User: The target is a SnoaL-like polyketide cyclase, and the binder is an 89-residue minibinder.

Target: MQKSQAGEEHNIDIVREYMEISYTPGRASAQAVSHLCAPHNRFIAPTTFPGIHTLEEYAEDHGRLMEQVNDLHIVTFDVLFADTDRVCLRYSAEGAHRGAPHGEIQPTGRTARWSAAALFQVADGKLVEFIKEWNKLYMWEQLGWPPSECLTAGQAAENRK

Starting binder: GRRFVFRDYTTDTVDVDDPDFAPAERAALRAALARFAAIKRDDPDAEIAIYHSAARDEDGDDDGPVYSFLLVVIKTKDGLELAAFLSVR

Predicted structure:
Amino acid sequence: MQKSQAGEEHNIDIVREYMEISYTPGRASAQAVSHLCAPHNRFIAPTTFPGIHTLEEYAEDHGRLMEQVNDLHIVTFDVLFADTDRVCLRYSAEGAHRGAPHGEIQPTGRTARWSAAALFQVADGKLVEFIKEWNKLYMWEQLGWPPSECLTAGQAAENRK
Amino acid sequence: GRRFVFRDYTTDTVDVDDPDFAPAERAALRAALARFAAIKRDDPDAEIAIYHSAARDEDGDDDGPVYSFLLVVIKTKDGLELAAFLSVR
């Protein structure tokens, strides 16, 4: 009997729920996803999220983004594979800056569309790792957010301040 | 408007010199293919999947991607190895 296929479908369901919560305005928070997350988990995207290290922290930060880009939603959502304990997504999202200000930048009214890939690891029915690669600078430029404050070694150091 | 083009490859279908790969992606892809060849010598059932996304203008012909990401995974008898995973901007 091959339990790995049923386990792989369950792993996909966990990842879908985490993503649904994290990408739903008004729901995304550390508390809302905590039941899906292992106690010792890792979020990994050091260039684009230099101060965020857990799945709960990612969901909380994404909730703050969705206060600004207040109609943010996933447009395409592809499970590229689920193999053993890994689930890989390729997705795109879009939204407009019509909500809360971004720092001192008032809502620009501009729409952005971007893509991302996410590689998750699931152990014992809980998320233990999420690695994200995505086009953060492309999103910022489209929204009218200054690229000089976004990505680079200097931007990572500035974000820690 | 703006669209992402998603392309999936195997070693038989990928062209490392395709201008859609940014220089860093091309370098990472070359390294991943070399790693796969080395793995294949000891694990002939190993498999590779290459996933690429690049932004494209719906109405125009860009000379190359401005924004992209590359993911390369190798499945071996010991599990999955992440041979490349990077984004450009």
């Amino acid at each position: 009997m091959q339990k790995s296929q049923a386990g792989e479908e369950h792993n996909i369901d966990i990842v879908r729920e985490y993503m649904e919560i994290s990408y739903t305005p008004g729901r995304a928070s550390a508390q809302a996803v905590s039941h899906l997350c292992a106690p010792h988990n890792r979020f990994i995207a050091p260039t684009t999220f230099p101060g965020i290290h857990t799945l709960e922290e990612y969901a909380e930060d994404h909730g703050r983004l969705m206060e600004q880009v207040n109609d943010l939603h996933i447009v395409t959502f592809d499970v590229l594979f689920a193999d053993t304990d890994r689930v890989c997504l390729r997705y795109s999202a879009e939204g407009a800056h019509r909500g809360a200000p971004h720092g001192e930048i008032q809502p620009t009214g501009r729409t952005a569309r971007w893509s991302a890939a996410a590689l998750f690891q699931v152990a014992d029915g809980k998320l233990v790792e999420f690695i994200k690669e995505w086009n953060k600078l492309y999103m910022w430029e489209q929204l009218g957010w200054p690229p000089s404050e976004c990505l680079t070694a200097g931007q990572a150091a500035e974000n820690r301040k | 408007g703006r669209r992402f083009v998603f392309r999936d490859y195997t070693t038989d279908t990928v062209d490392v010199d395709d201008p859609d790969f940014a220089p860093a992606e091309r370098a990472a892809l070359r390294a991943a293919l070399a790693r796969f060849a080395a793995i294949k010598r000891d694990d002939p059932d190993a498999e590779i999947a290459i996933y690429h996304s690049a932004a494209r203008d719906e109405d125009g012909d860009d000379d190359g991607p401005v924004y992209s990401f590359l993911l390369v995974v190798i499945k071996t008898k010991d599990g999955l190895e992440l041979a490349a995973f990077l984004s450009v901007r």

Where do they meet?

Expert: The binder's strands lie against target strands and nearby helix and loop residues, a surface mixing nonpolar and charged side chains. All structures and outcomes here are computed predictions, untested by experiment.

User: What does Phe4→Glu/Phe85→Ser do to the binder?

Expert: It makes a far better predicted binder, which becomes the current lead. In strand 1, Glu4 replaces aromatic packing with hydrogen bonds to target Ser115, Asn135 and Tyr138. In strand 4, Ser85 gives up target Ala117 and Ile131 but hydrogen-bonds to Glu133. Polar groups may suit these spots, though the pose shifts and neither mutation is isolated.

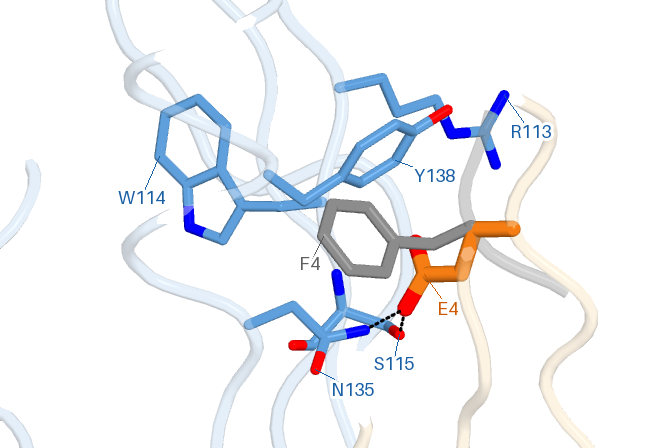
Phe4→Glu near target Ser115, Asn135 and Tyr138, with the old side chain gray, the new orange and target residues blue. Dashes in these pictures mark polar contacts in a single prediction; a bond that most other predictions lack is treated as absent in the text.

User: And Ser85→His?

Expert: It is predicted to be harmless but no help, so Ser85 stays. Histidine keeps the hydrogen bond to target Glu133 and also reaches Ile131, suggesting room for a larger polar group.

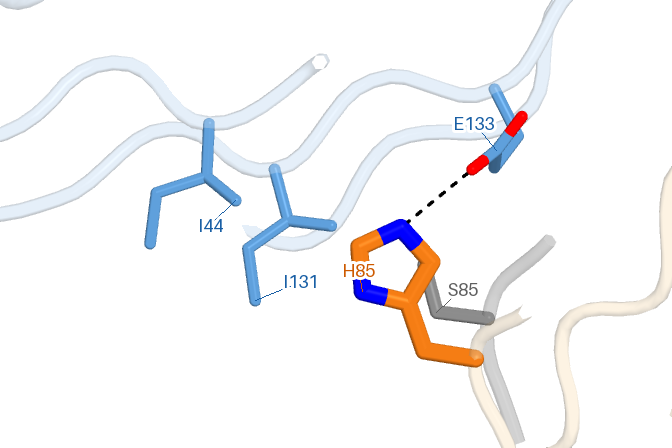
Ser85→His beside target Ile131 and Glu133.

User: What about Asp8→Phe/Ile48→Val?

Expert: The modelled interaction gets weaker. Binder position 8, in strand 1, trades its salt bridge with target Arg90 for contact with target Leu80. Position 48, in strand 2, only grazes target Phe81 either way, so the change at 8 is the likelier cause.

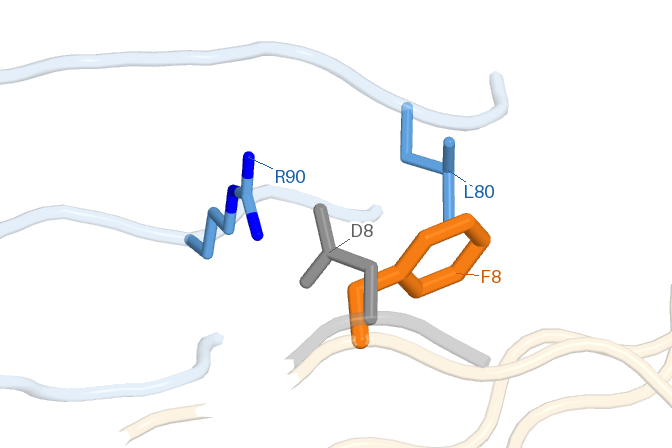
Asp8→Phe with target Leu80 and Arg90.

User: How does Leu80→Lys on the binder fare?

Expert: It is expected to hurt badly. This strand 4 leucine rests against target Phe81, Asp83 and Arg86. With lysine, the binder cannot be placed reliably, perhaps because the spot needs nonpolar bulk.

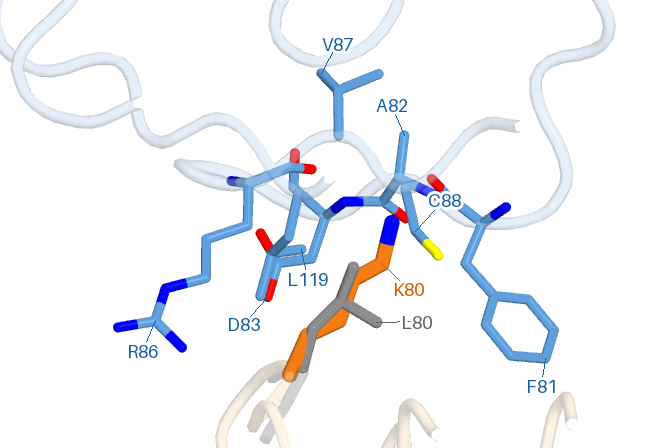
Leu80→Lys overlaid on the earlier pose, near target Phe81, Asp83 and Arg86.

User: And Ser85→Lys?

Expert: This is a far poorer predicted binder, although the hydrogen bond to target Glu133 becomes a salt bridge. Binder Ser68 loses its backbone hydrogen bond to target Asn135, so accommodating lysine may disturb the neighboring strand.

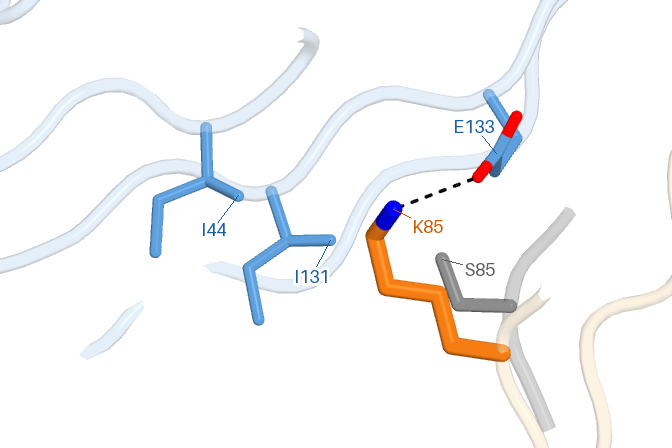
Ser85→Lys beside target Ile131 and Glu133.

User: What happens with Glu4→Asn?

Expert: The mutation is predicted to be harmful. Asparagine keeps a hydrogen bond to target Asn135 and adds one to Glu141, but loses those to Ser115 and Tyr138. An acidic side chain may fit better here.

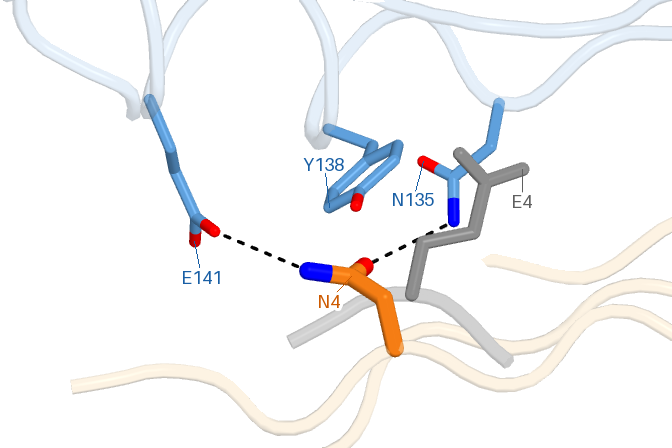
Glu4→Asn among target Asn135, Tyr138 and Glu141.

User: And Tyr51→Arg/Leu82→Phe?

Expert: The modelled interaction gets much weaker, with no dependable placement. In the current lead, Tyr51 in strand 2 touches target Leu80, Cys88, Leu89, Arg90 and Ala117, while binder Leu82 meets target Leu119. Charge repulsion or crowding could be responsible, but this trial cannot separate them.

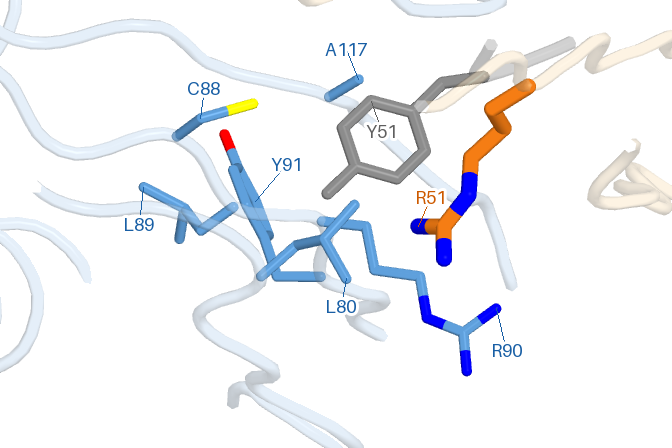
Tyr51→Arg overlaid on the earlier pose, near target Leu80, Cys88 and Arg90.

User: What of Phe69→Tyr/Leu71→Pro?

Expert: The pair is expected to hurt greatly, and the pose becomes uncertain. Both original residues sit in strand 3, covering the target around Ala117 and Glu133. Proline may break the strand, or tyrosine's hydroxyl may be costly to bury.

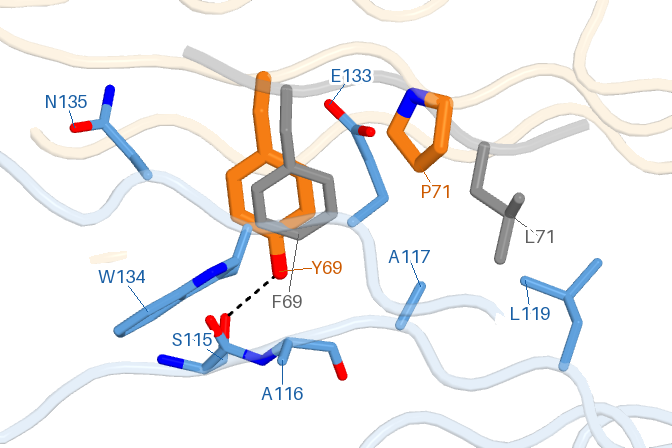
Phe69→Tyr/Leu71→Pro with target Ser115, Ala117 and Glu133.

User: And Leu71→Met?

Expert: This better predicted binder becomes the current lead. Methionine keeps leucine's contacts with target Ala117, Ala118 and Glu133 and adds Ile131, which binder Leu82 now touches too. The longer, flexible chain probably fills the space more fully.

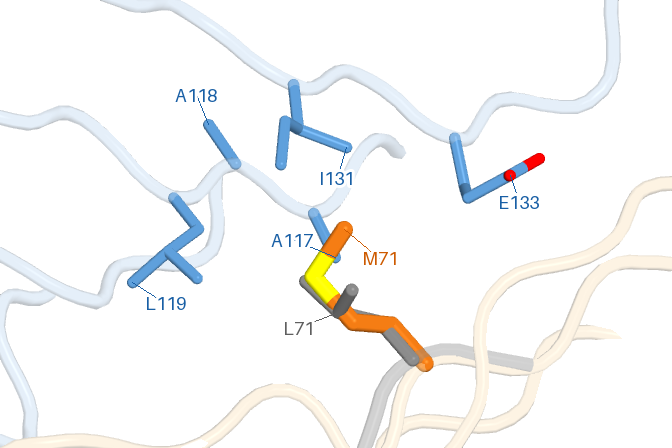
Leu71→Met against target Ala117, Ile131 and Glu133.

User: What does Asp8→Leu do?

Expert: Predicted binding is about the same, so Asp8 stays. Packing against target Leu80 may offset the lost salt bridge to target Arg90.

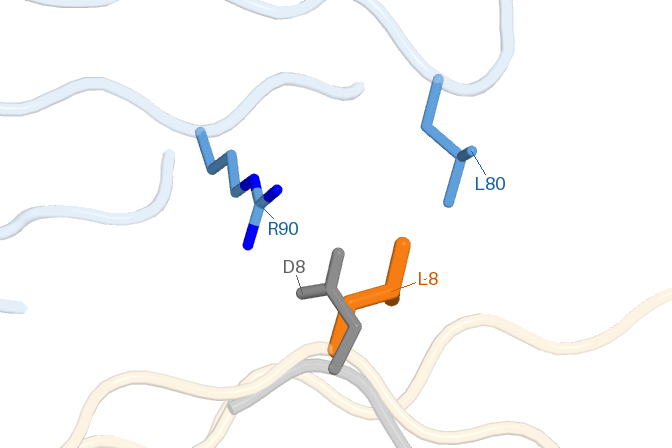
Asp8→Leu with target Leu80 and Arg90.

User: And Arg2→Leu/Leu80→Ile?

Expert: Together they are predicted to be harmless, and the current lead stands. Binder position 2 loses its salt bridge to target Glu141 but still touches it. Isoleucine keeps leucine's packing with target Phe81, Asp83 and Arg86 and adds Ala82, so similar nonpolar bulk seems acceptable.

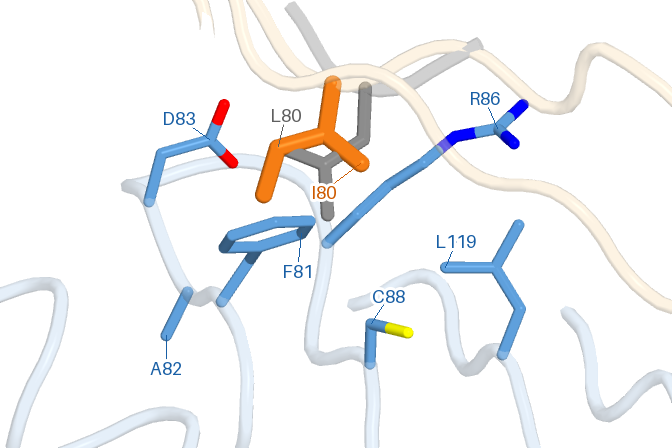
Leu80→Ile near target Phe81, Ala82, Asp83 and Arg86.

User: How about Met71→Val?

Expert: The modelled interaction gets weaker. Valine keeps target Ala117 and Glu133 but loses Ala118 and Ile131, supporting the idea that reach matters here.

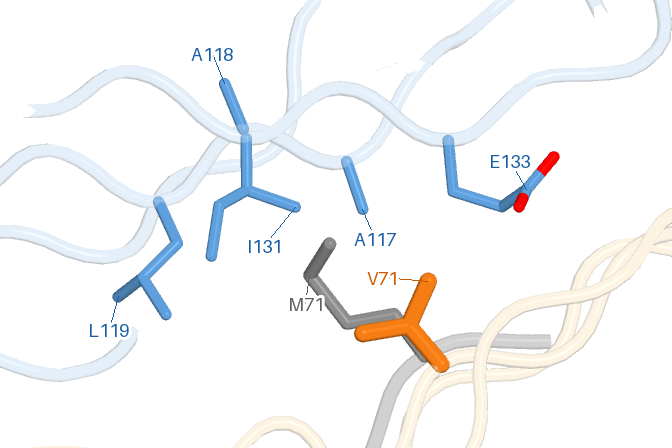
Met71→Val with target Ala117, Ala118 and Ile131.

User: And Asp8→Met?

Expert: It is a poorer predicted binder. Methionine exchanges the salt bridge with target Arg90 for contact with target Leu80. Leucine makes that trade without penalty, so these contacts alone do not explain the difference.

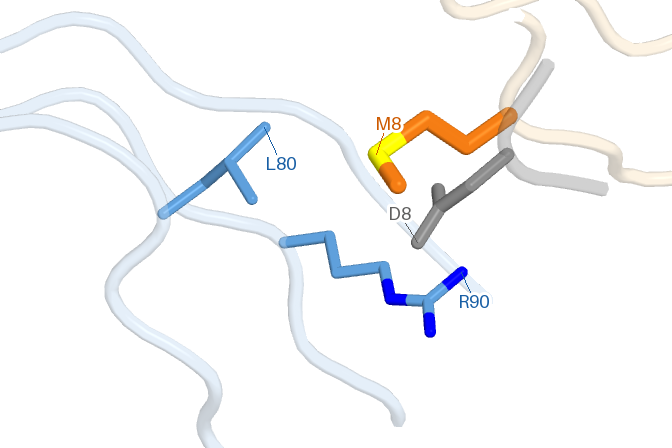
Asp8→Met with target Leu80 and Arg90.

User: What about Tyr51→Ile?

Expert: It is predicted to be helpful and joins the current lead. Isoleucine retains only target Leu80 and Ala117 from tyrosine's contacts, while binder Phe69 gains a backbone hydrogen bond to target Asn135. A compact, strand-favoring side chain may let the sheet settle better.

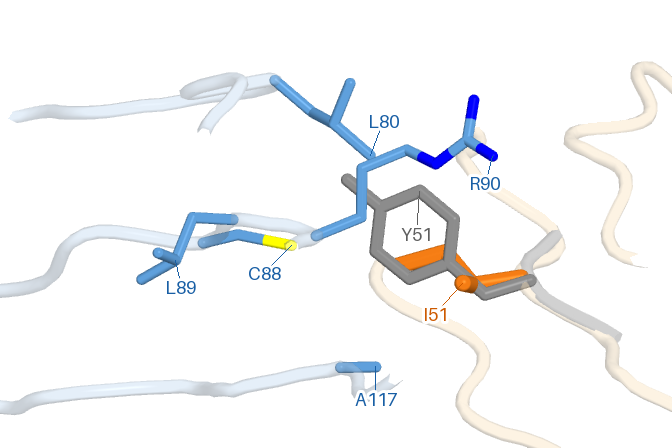
Tyr51→Ile near target Leu80, Arg90 and Ala117.

User: And Glu4→Asp/Asp8→Val?

Expert: The modelled interaction gets stronger, and both are carried forward. Binder position 4 switches its hydrogen bond from target Ser115 to Tyr138. Val8 gives up the salt bridge but touches both target Leu80 and Arg90, unlike the larger nonpolar replacements. Either mutation, or both, could supply the gain.

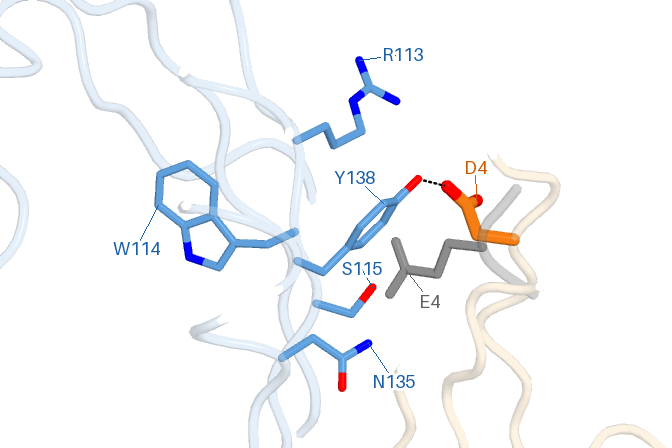
Glu4→Asp near target Ser115, Asn135 and Tyr138.

User: What does Ile51→Tyr/Leu80→Val do?

Expert: It gives a far poorer predicted binder. Tyr51 touches target Cys88 instead of Ala117, and binder Val80 keeps target Arg86 but loses Phe81 and Asp83. Restoring tyrosine reverses an earlier gain and valine may be too short, though their shares are unknown.

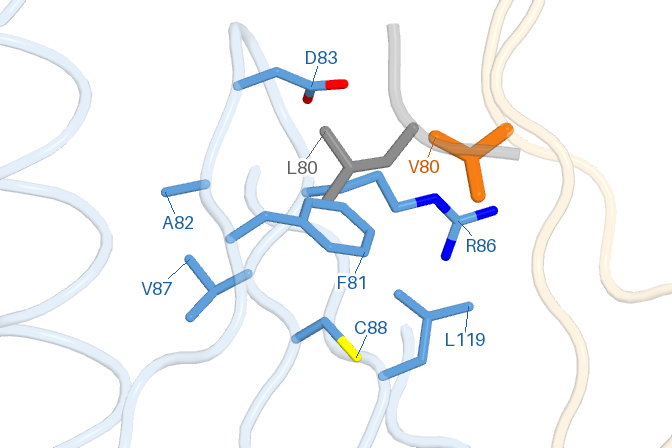
Leu80→Val near target Phe81, Asp83 and Arg86.

User: Which design ranks highest overall?

Expert: The one carrying Phe4→Asp/Asp8→Val/Tyr51→Ile/Leu71→Met/Phe85→Ser. It is a far better predicted binder than the start, with a confidently modelled interface.

Its sequence: GRRDVFRVYTTDTVDVDDPDFAPAERAALRAALARFAAIKRDDPDAEIAIIHSAARDEDGDDDGPVYSFLMVVIKTKDGLELAASLSVR

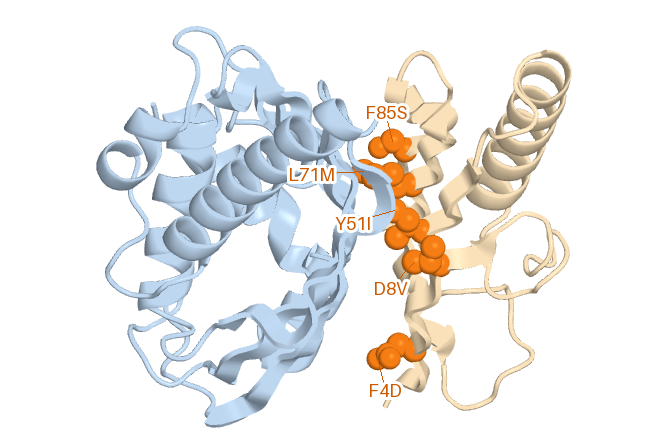
The final complex, with the target pale blue, the binder pale orange and side chains that differ from the start as orange spheres.

User: So what does this target want from a binder?

Expert: The predictions favor a nonpolar center: binder Phe69 and a long Met71 over target Ala117 and its neighbors, a compact Ile51 against target Leu80, and leucine or isoleucine at binder position 80 against target Phe81.

Around that center, they favor an acidic residue at binder position 4 near target Tyr138, and serine or histidine at 85 facing target Glu133, which also pairs with the backbone of strand 4. At binder position 8, near target Arg90, aspartate or leucine serves, as does valine alongside Asp4.

They disfavor lysine at binder positions 80 and 85, asparagine at 4, methionine at 8 and valine at 71. Phe8, Arg51, Pro71 and Val80 also look risky in the binder, though each appears only with another mutation.